Engineer: Which surface of the target does this nanobody cover?

Analyst: It covers a helical face, the neighbouring strands and a short loop on the NADH:ubiquinone oxidoreductase B8 subunit from green plants. All structures and outcomes here are computed predictions about that interface, not measurements.

Engineer: The target sequence is: MAWRNSLSKSMQELRIHLCQTSAGSKGVRDFIVANYAEMKKANPHFPILIRECAGTEASLTARYDFGAEKSVNVQGATTGAVQQQLEQLILAGQSMPKSGE

The starting nanobody is: EVQLVESGGGVVQPGGSLRLSCAASGFTIRNNPMYWYRQAAGIERELIASIQAGDGTDYADSVKGRFTISRDNSENTMYLQMNSLRAEDTGLYYCVKLVRVPYDDGYYELVWGQGTLVTVSS

Predicted structure:
């Protein structure tokens, strides 16, 4: 899975916000359950932070170099759509200035 | 401490049935999404069934119509009823829950049971 290997190369941190019980977070929860182990295996030192914020819509947030962040709303998204959005955050990071550039 | 303990695995002939149990401790299963996974030798884990807060269920195409997930809140136990078993259903079956890590900024991690082995012998 090419995108899994690209996480730590494209961003400094991935934060995932979800509701543990709501229908709107089902796709994000399923995505985590399906992919988390392999993401950590491919990126063993990369922070993947999963947080519950009651009343907050599900989101993915990438933190890049120089304090840059990008967030995408994934409320009601399918598991596949969540993956597609994460791939877009990876692509965005690949085009950003990095501290080692 | 959150723990998940699977049981009910065994050897069964094709076409047979088994019921797996996932006994939970350290949290109440009511209104908590929970999942069944399986793993055959040399293959990635496969998510096969889920039950959501409102008891809505979802299944992988490979098991739909044959397996049924359910739970008994009074026994704090989730079940997987497996019917019409096939050789390809052989594997180690796990229950899974997303659990809040004690302290450490309130983050969540996956907790897996030890697994229960299902063997469908031809």
């Amino acid at each position: 899975m090419a995108w899994r290997n690209s996480l730590s190369k494209s961003m400094q941190e991935l934060r995932i916000h979800l509701c543990q019980t709501s229908a709107g977070s089902k796709g994000v929860r399923d995505f985590i359950v399906a992919n988390y182990a392999e993401m950590k295996k491919a990126n063993p030192h990369f922070p993947i932070l999963i947080r519950e914020c009651a009343g907050t819509e599900a989101s993915l947030t990438a933190r890049y170099d120089f304090g840059a962040e990008k967030s995408v709303n994934v409320q009601g998204a399918t598991t596949g759509a969540v993956q597609q959005q994460l791939e877009q955050l990876i692509l965005a990071g690949q085009s950003m200035p990095k501290s080692g550039e | 401490e959150v723990q998940l303990v699977e049981s009910g695995g065994g050897v069964v002939q094709p076409g047979g049935s088994l019921r797996l149990s996932c006994a939970a401790s350290g949290f109440t299963i009511r209104n908590n999404p929970m999942y069944w996974y399986r793993q055959a030798a040399g293959i990635e884990r496969e998510l096969i069934a889920s039950i959501q807060a409102g008891d809505g269920t979802d299944y992988a195409d490979s098991v739909k119509g044959r397996f049924t997930i359910s739970r008994d809140n009074s026994e704090n136990t989730m079940y997987l009823q497996m019917n019409s078993l096939r050789a390809e259903d052989t594997g180690l079956y796990y229950c899974v829950k997303l659990v809040r890590v004690p302290y450490d900024d309130g983050y969540y991690e996956l907790v897996w049971g030890q697994g229960t082995l299902v063997t469908v012998s031809s």

Numbering runs sequentially along each chain, without an antibody scheme. Each round is compared with the incumbent, the best design so far. Round one is Y107K in the binder's CDR3, where tyrosine rests against target L49 and R51. Is that favourable for binding?

Analyst: No, it is predicted to be unfavourable. No reliable pose emerges, but lysine probably gives up the ring's packing while bringing positive charge near target R51.

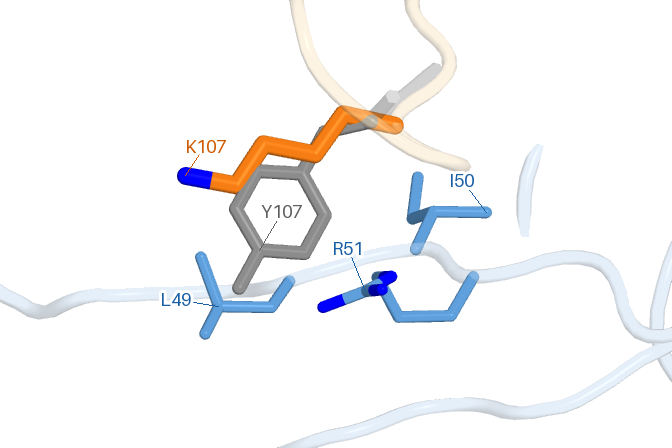
Y107K beside target L49, I50 and R51, with the old side chain gray, the new one orange and target residues blue. Each close-up shows one of several predicted models, with close polar atoms joined by dashes; the description keeps to bonds found in a majority of the models.

Engineer: Round two pairs Y108Q and L110Y in CDR3. Y108 lies along target I50, R51 and E52, hydrogen bonding to E52 and, backbone to backbone, to I50. L110 touches target V33 and Y36. What happens to affinity?

Analyst: Predicted affinity falls sharply, and the pose is uncertain. Lost packing at 108 or crowding at 110 could be responsible.

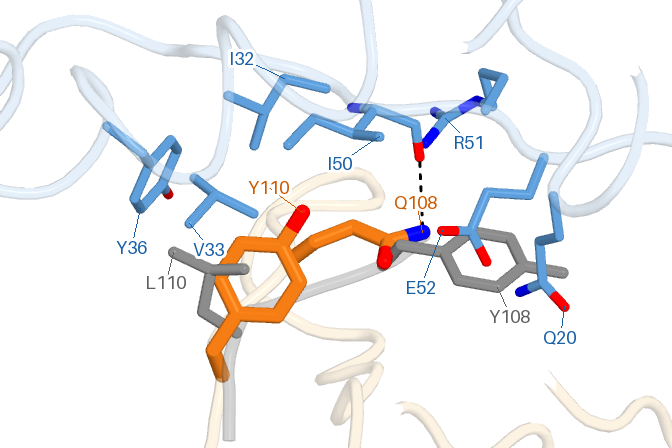
Y108Q and L110Y with target V33, Y36, I50, R51 and E52.

Engineer: Round three is Y35W in CDR1. The tyrosine touches target D30 and V33 and hydrogen bonds to D30. Is the binder likely to be stickier?

Analyst: Yes, it is predicted to be much stickier and becomes the incumbent. Tryptophan keeps the D30 bond and V33 contact and reaches target R29, so its broader ring probably covers the helix better. Other contacts shift too: binder R45 meets target A37, while binder Y37 loses its V33 contact and its hydrogen bond to target A34.

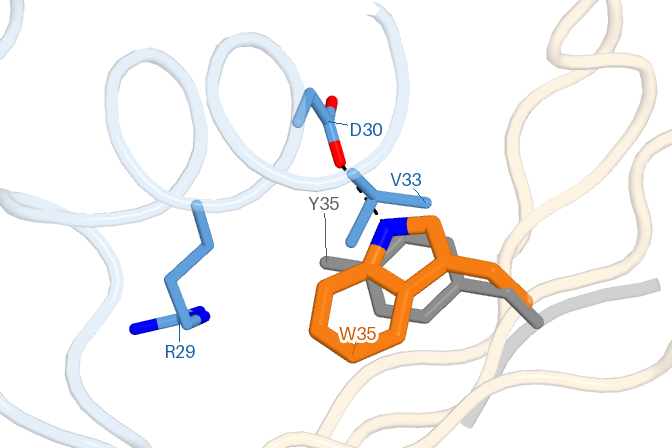
Y35W with target R29, D30 and V33.

Engineer: Round four, W35S, replaces that tryptophan against target R29, D30 and V33. Does the grip weaken or strengthen?

Analyst: The predicted grip weakens greatly, with no dependable pose. Serine can hydrogen bond but is presumably too small to span this patch.

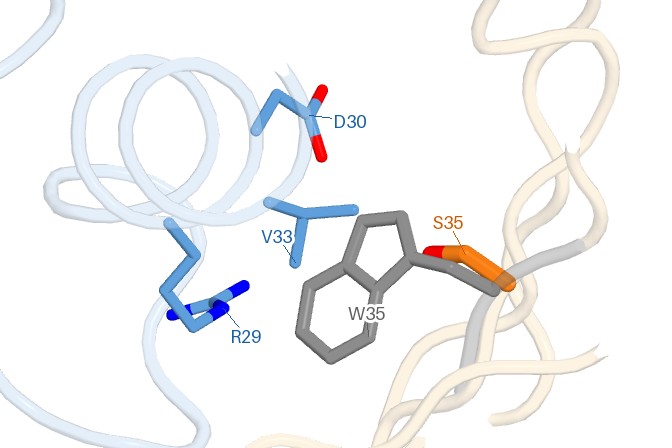
W35S with target R29, D30 and V33.

Engineer: Round five is L98N in CDR3. Leucine touches target R29, and its backbone hydrogen bonds to target Q20. Would skipping this substitution mean missing a better binder?

Analyst: No, predicted binding declines steeply. The new contacts are uncertain, but a polar amide probably substitutes poorly for leucine's hydrocarbon surface.

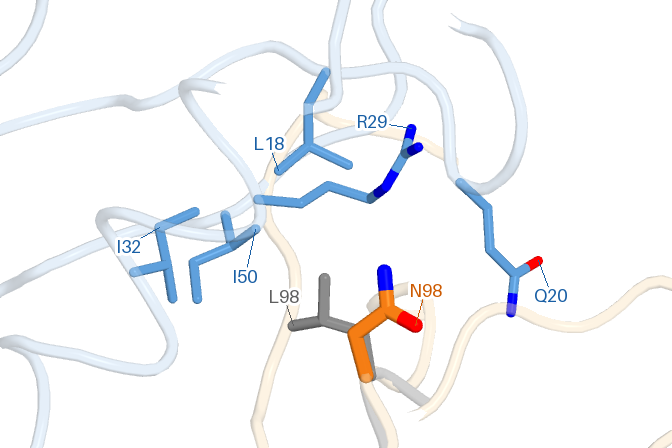
L98N, laid onto the earlier pose, with target L18, Q20 and R29.

Engineer: Round six is P33Y in CDR1, where proline sits against the target loop at Q20 and T21. How does the thermodynamic favourability of binding change?

Analyst: It is predicted to drop a long way, and the binder cannot be placed reliably. Tyrosine may be too bulky here, and it also removes proline's backbone restraint.

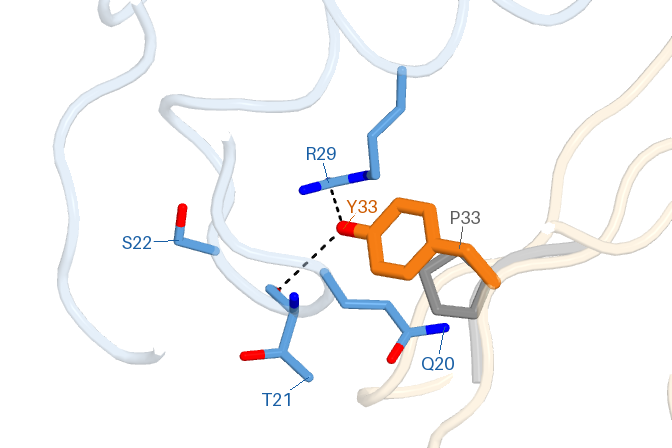
P33Y with target Q20, T21, S22 and R29.

Engineer: Round seven is D58Y in CDR2. Aspartate forms a salt bridge with target K26, close to the like charge of target D30. Is the change favourable?

Analyst: No, it is computed to be strongly unfavourable, leaving the pose unresolved. Losing the bridge plausibly costs more than easing the repulsion gains.

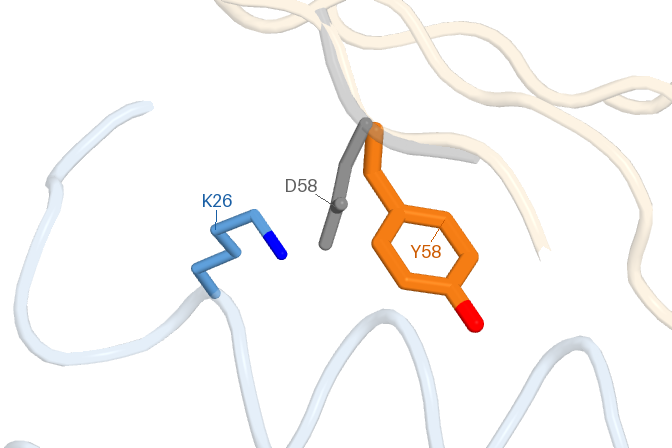
D58Y, laid onto the earlier pose, with target K26.

Engineer: Round eight is Y108L. This tyrosine now touches target L18, Q20, I50, R51 and E52, still hydrogen bonding to I50 and E52. What does leucine do to affinity?

Analyst: It raises predicted affinity and joins W35 in the incumbent. Leucine keeps the backbone bond and the contacts with Q20, I50 and E52, while binder K97 replaces binder N32 in bonding to Q20. A compact hydrophobic side chain seems sufficient beside this strand, even without the E52 hydrogen bond.

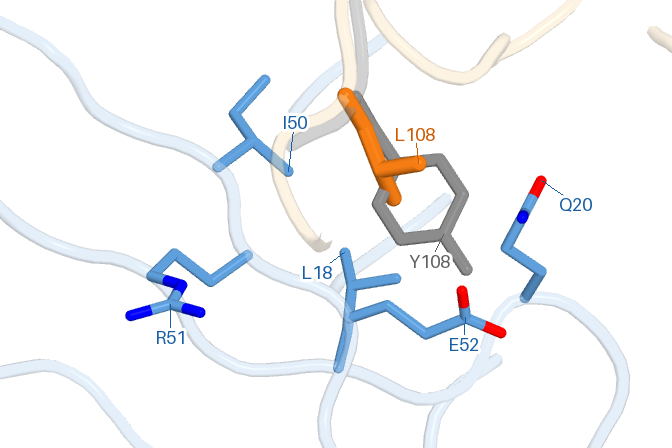
Y108L with target L18, Q20, I50, R51 and E52.

Engineer: Round nine is W35L, at the tryptophan that covers target R29 and V33 and bonds to D30. Is that likely to be stickier?

Analyst: No, it is expected to be far less sticky, and no trustworthy pose results. Hydrophobicity alone seems insufficient, since leucine lacks both the broad ring and the hydrogen bond donor.

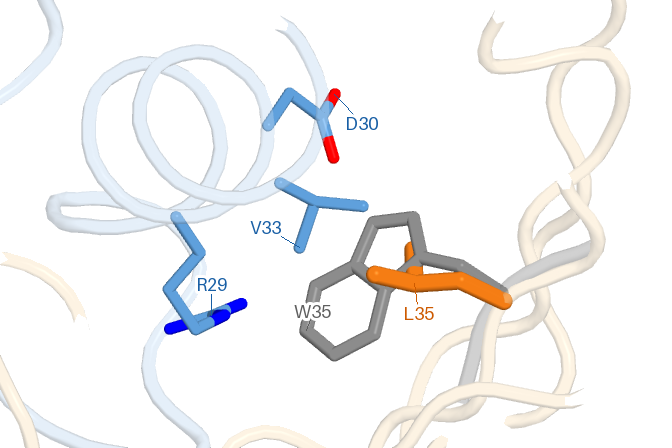
W35L, laid onto the earlier pose, with target R29, D30 and V33.

Engineer: Round ten is W35Q, facing the same target residues. Which way does the grip go?

Analyst: The modelled grip weakens greatly, with the placement in doubt. Glutamine can donate a hydrogen bond, so the series suggests that a large aromatic surface matters here.

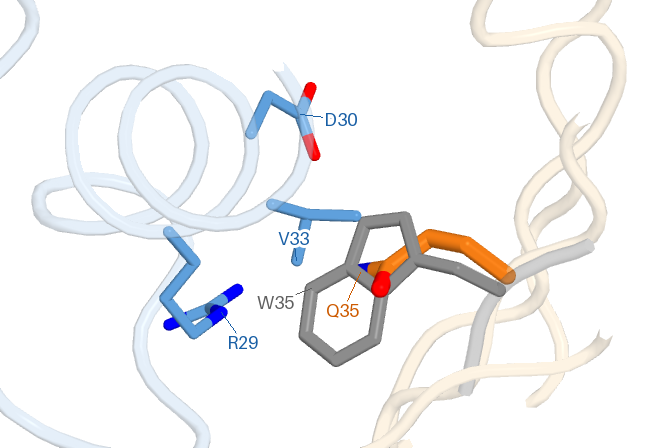
W35Q with target R29, D30 and V33.

Engineer: Round eleven is D58K, replacing the aspartate that bridges to target K26 near D30. Would leaving it out cost us a better binder?

Analyst: No, predicted binding is far poorer. Lysine puts a like charge beside K26, and binder R45 loses target A37. Together with D58Y, this points to the value of the salt bridge.

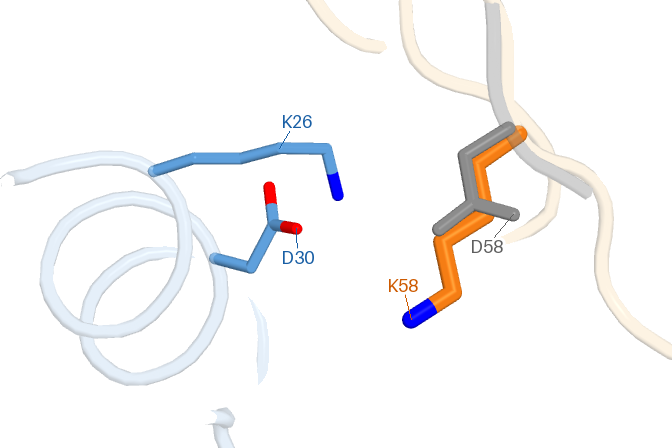
D58K with target K26 and D30.

Engineer: Round twelve combines I29V in CDR1 and D104R in CDR3. Neither original residue has a steady target contact. How is the favourability of binding affected?

Analyst: It goes up in the prediction, and both enter the incumbent. Neither new residue touches the target steadily, though the backbone of binder G106 gains a hydrogen bond to target R51. The effect may be indirect, and the contacts do not show which substitution is responsible.

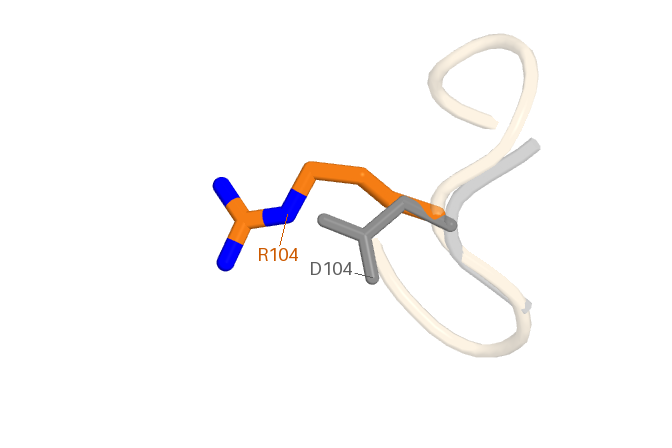
D104R, with no target residue close enough to be drawn.

Engineer: Round thirteen pairs Q52Y in CDR2 with R100L in CDR3. Binder Q52 touches target K26 and hydrogen bonds to target R29, while R100 forms a salt bridge with target E52. Is the pair favourable?

Analyst: No, it is predicted to be very unfavourable. Tyrosine keeps the K26 contact but loses the hydrogen bond, and leucine only grazes E52. Either lost polar interaction could account for the decline.

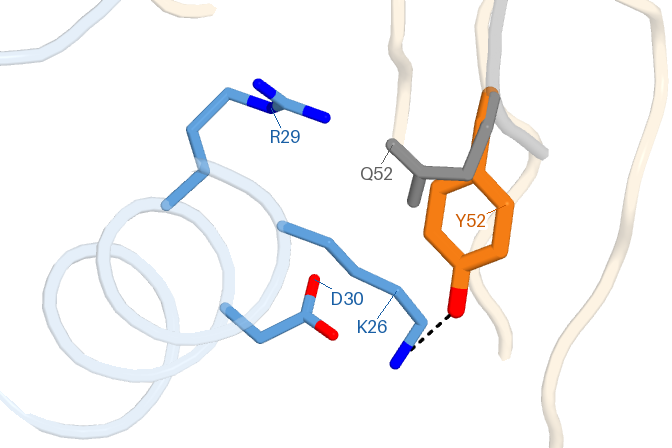
Q52Y with target K26, R29 and D30.

Engineer: Round fourteen combines P33L and L98H. Proline touches target Q20 and T21, and leucine now lies against target L18 and R29. What happens to affinity?

Analyst: Computed affinity drops heavily, without a settled pose. Extra bulk at 33 or polarity at 98 would fit the earlier rounds, but their effects cannot be separated.

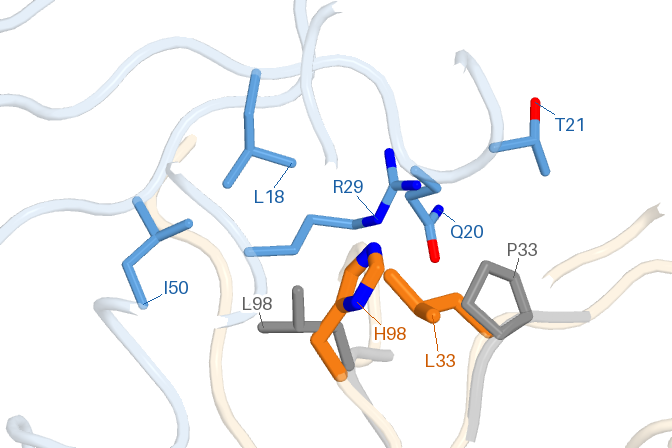
P33L and L98H, laid onto the earlier pose, with target L18, Q20, T21 and R29.

Engineer: Round fifteen is L98I, at the same leucine against target L18 and R29. Is the binder any stickier?

Analyst: No, predicted stickiness is about the same, so the incumbent stays. Isoleucine touches target R29 and V33, while binder L108 picks up target L18 and R51. A similar hydrophobic side chain apparently trades contacts at little cost.

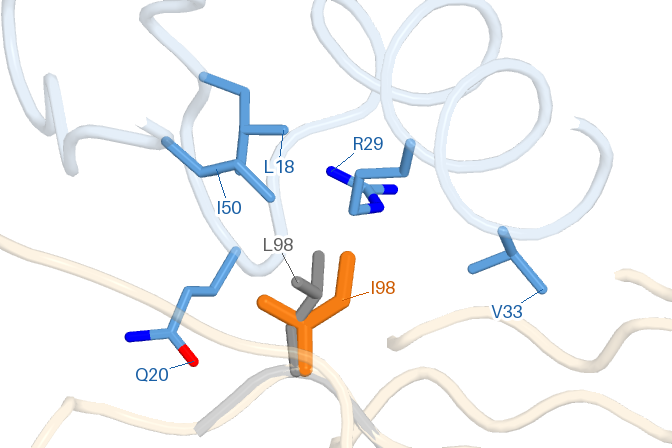
L98I with target L18, R29 and V33.

Engineer: Round sixteen is R100Y, replacing the arginine that bridges to target E52. Does it strengthen or weaken the grip?

Analyst: It greatly weakens the predicted grip. Tyrosine touches E52 and hydrogen bonds to it, which suggests that a neutral partner cannot make up for the lost charge pairing.

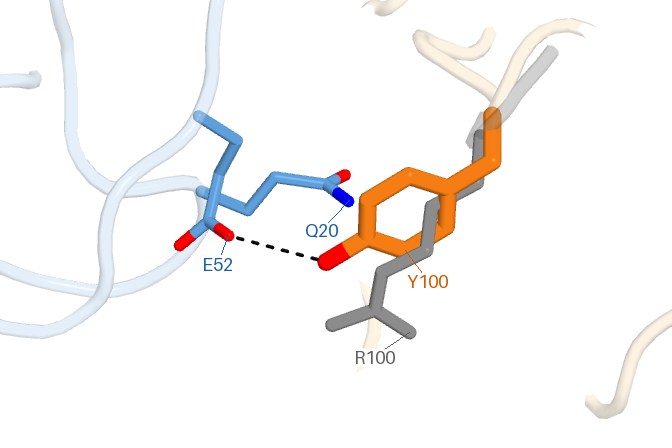
R100Y with target Q20 and E52.

Engineer: Round seventeen pairs Q52Y and L98R. The glutamine meets target K26 and R29, and the leucine meets target L18 and R29. Would omitting the pair mean missing a better binder?

Analyst: No, expected binding declines sharply. The pose shifts, with R98 bridging to target E52 and binder Y52 making no steady contact. Binder W35 loses its R29 contact and D30 bond, and P33 leaves target T21. The new bridge apparently cannot repay that disruption, though neither substitution can be blamed alone.

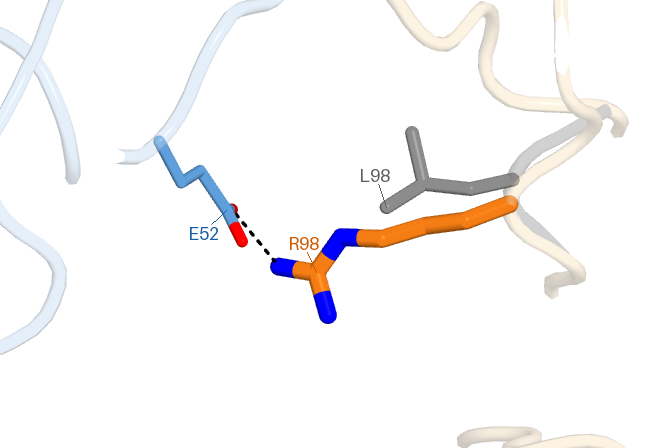
L98R with target E52, the old binder laid onto the new pose.

Engineer: Round eighteen is L98M, again where leucine touches target L18 and R29. What happens to the favourability of binding?

Analyst: It is essentially unaffected in the prediction, and leucine stays. Methionine keeps those contacts and adds target I32, consistent with a site that accepts several medium-sized hydrophobic shapes.

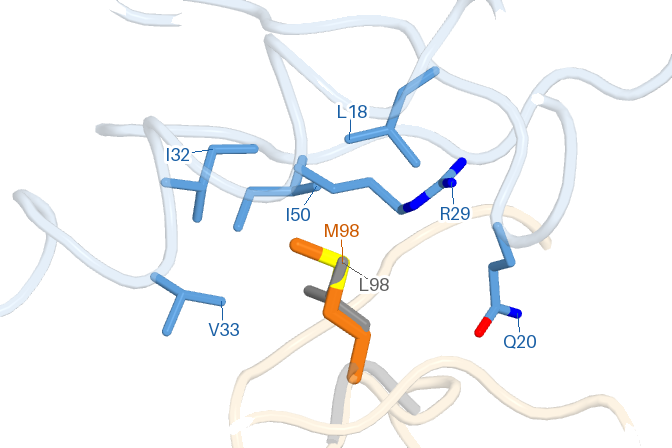
L98M with target L18, R29 and I32.

Engineer: Round nineteen combines V96F and Y107E in CDR3. Valine touches target V33, and tyrosine lies against target L49 and R51. Is this favourable?

Analyst: No, it is predicted to be strongly unfavourable. Phenylalanine still meets V33, but glutamate only brushes target I50 and R51. The backbone bond to R51 passes from binder G106 to D105, and framework residues R45 and L47 lose target A37 and A34 respectively. Lost ring packing at 107, added bulk at 96, or both may be responsible.

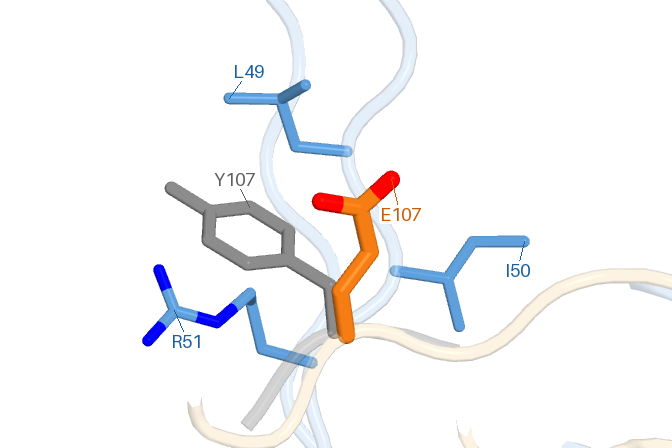
Y107E with target L49, I50 and R51.

Engineer: Which design comes out best overall?

Analyst: The incumbent from round twelve, carrying I29V, Y35W, D104R and Y108L. It has a confidently modelled interface and is predicted to bind far better than the start.

Its sequence is: EVQLVESGGGVVQPGGSLRLSCAASGFTVRNNPMWWYRQAAGIERELIASIQAGDGTDYADSVKGRFTISRDNSENTMYLQMNSLRAEDTGLYYCVKLVRVPYRDGYLELVWGQGTLVTVSS

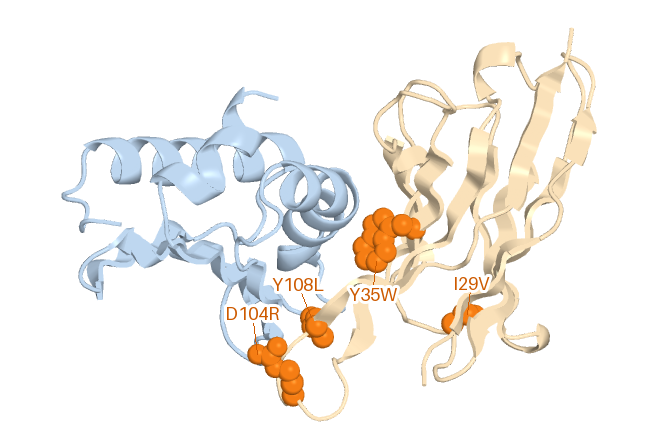
The whole final complex, with the target pale blue, the binder pale orange and side chains that differ from the start as orange spheres.

Engineer: So what does this target want from a binder?

Analyst: Against the target helix at R29, D30 and V33, the predictions favour a large aromatic hydrogen bond donor at binder position 35, with tryptophan well ahead of tyrosine. At 98 they favour a medium hydrophobic side chain, whether leucine, isoleucine or methionine. Along the target strand from L49 to E52, they favour tyrosine at 107 and leucine at 108, whose backbone pairs with I50. Binder P33 appears to suit the target loop.

They also favour complementary charges, with binder D58 opposite target K26 and binder R100 opposite target E52. V29 and R104 in the binder are supported only as a pair, and the case for keeping its Q52, V96 and L110 rests on combined substitutions. The changes to avoid, on these predictions, are a non-aromatic residue at 35, a polar one at 98, a bulky one at 33, a charged one at 107, and the loss of either salt bridge at 58 or 100.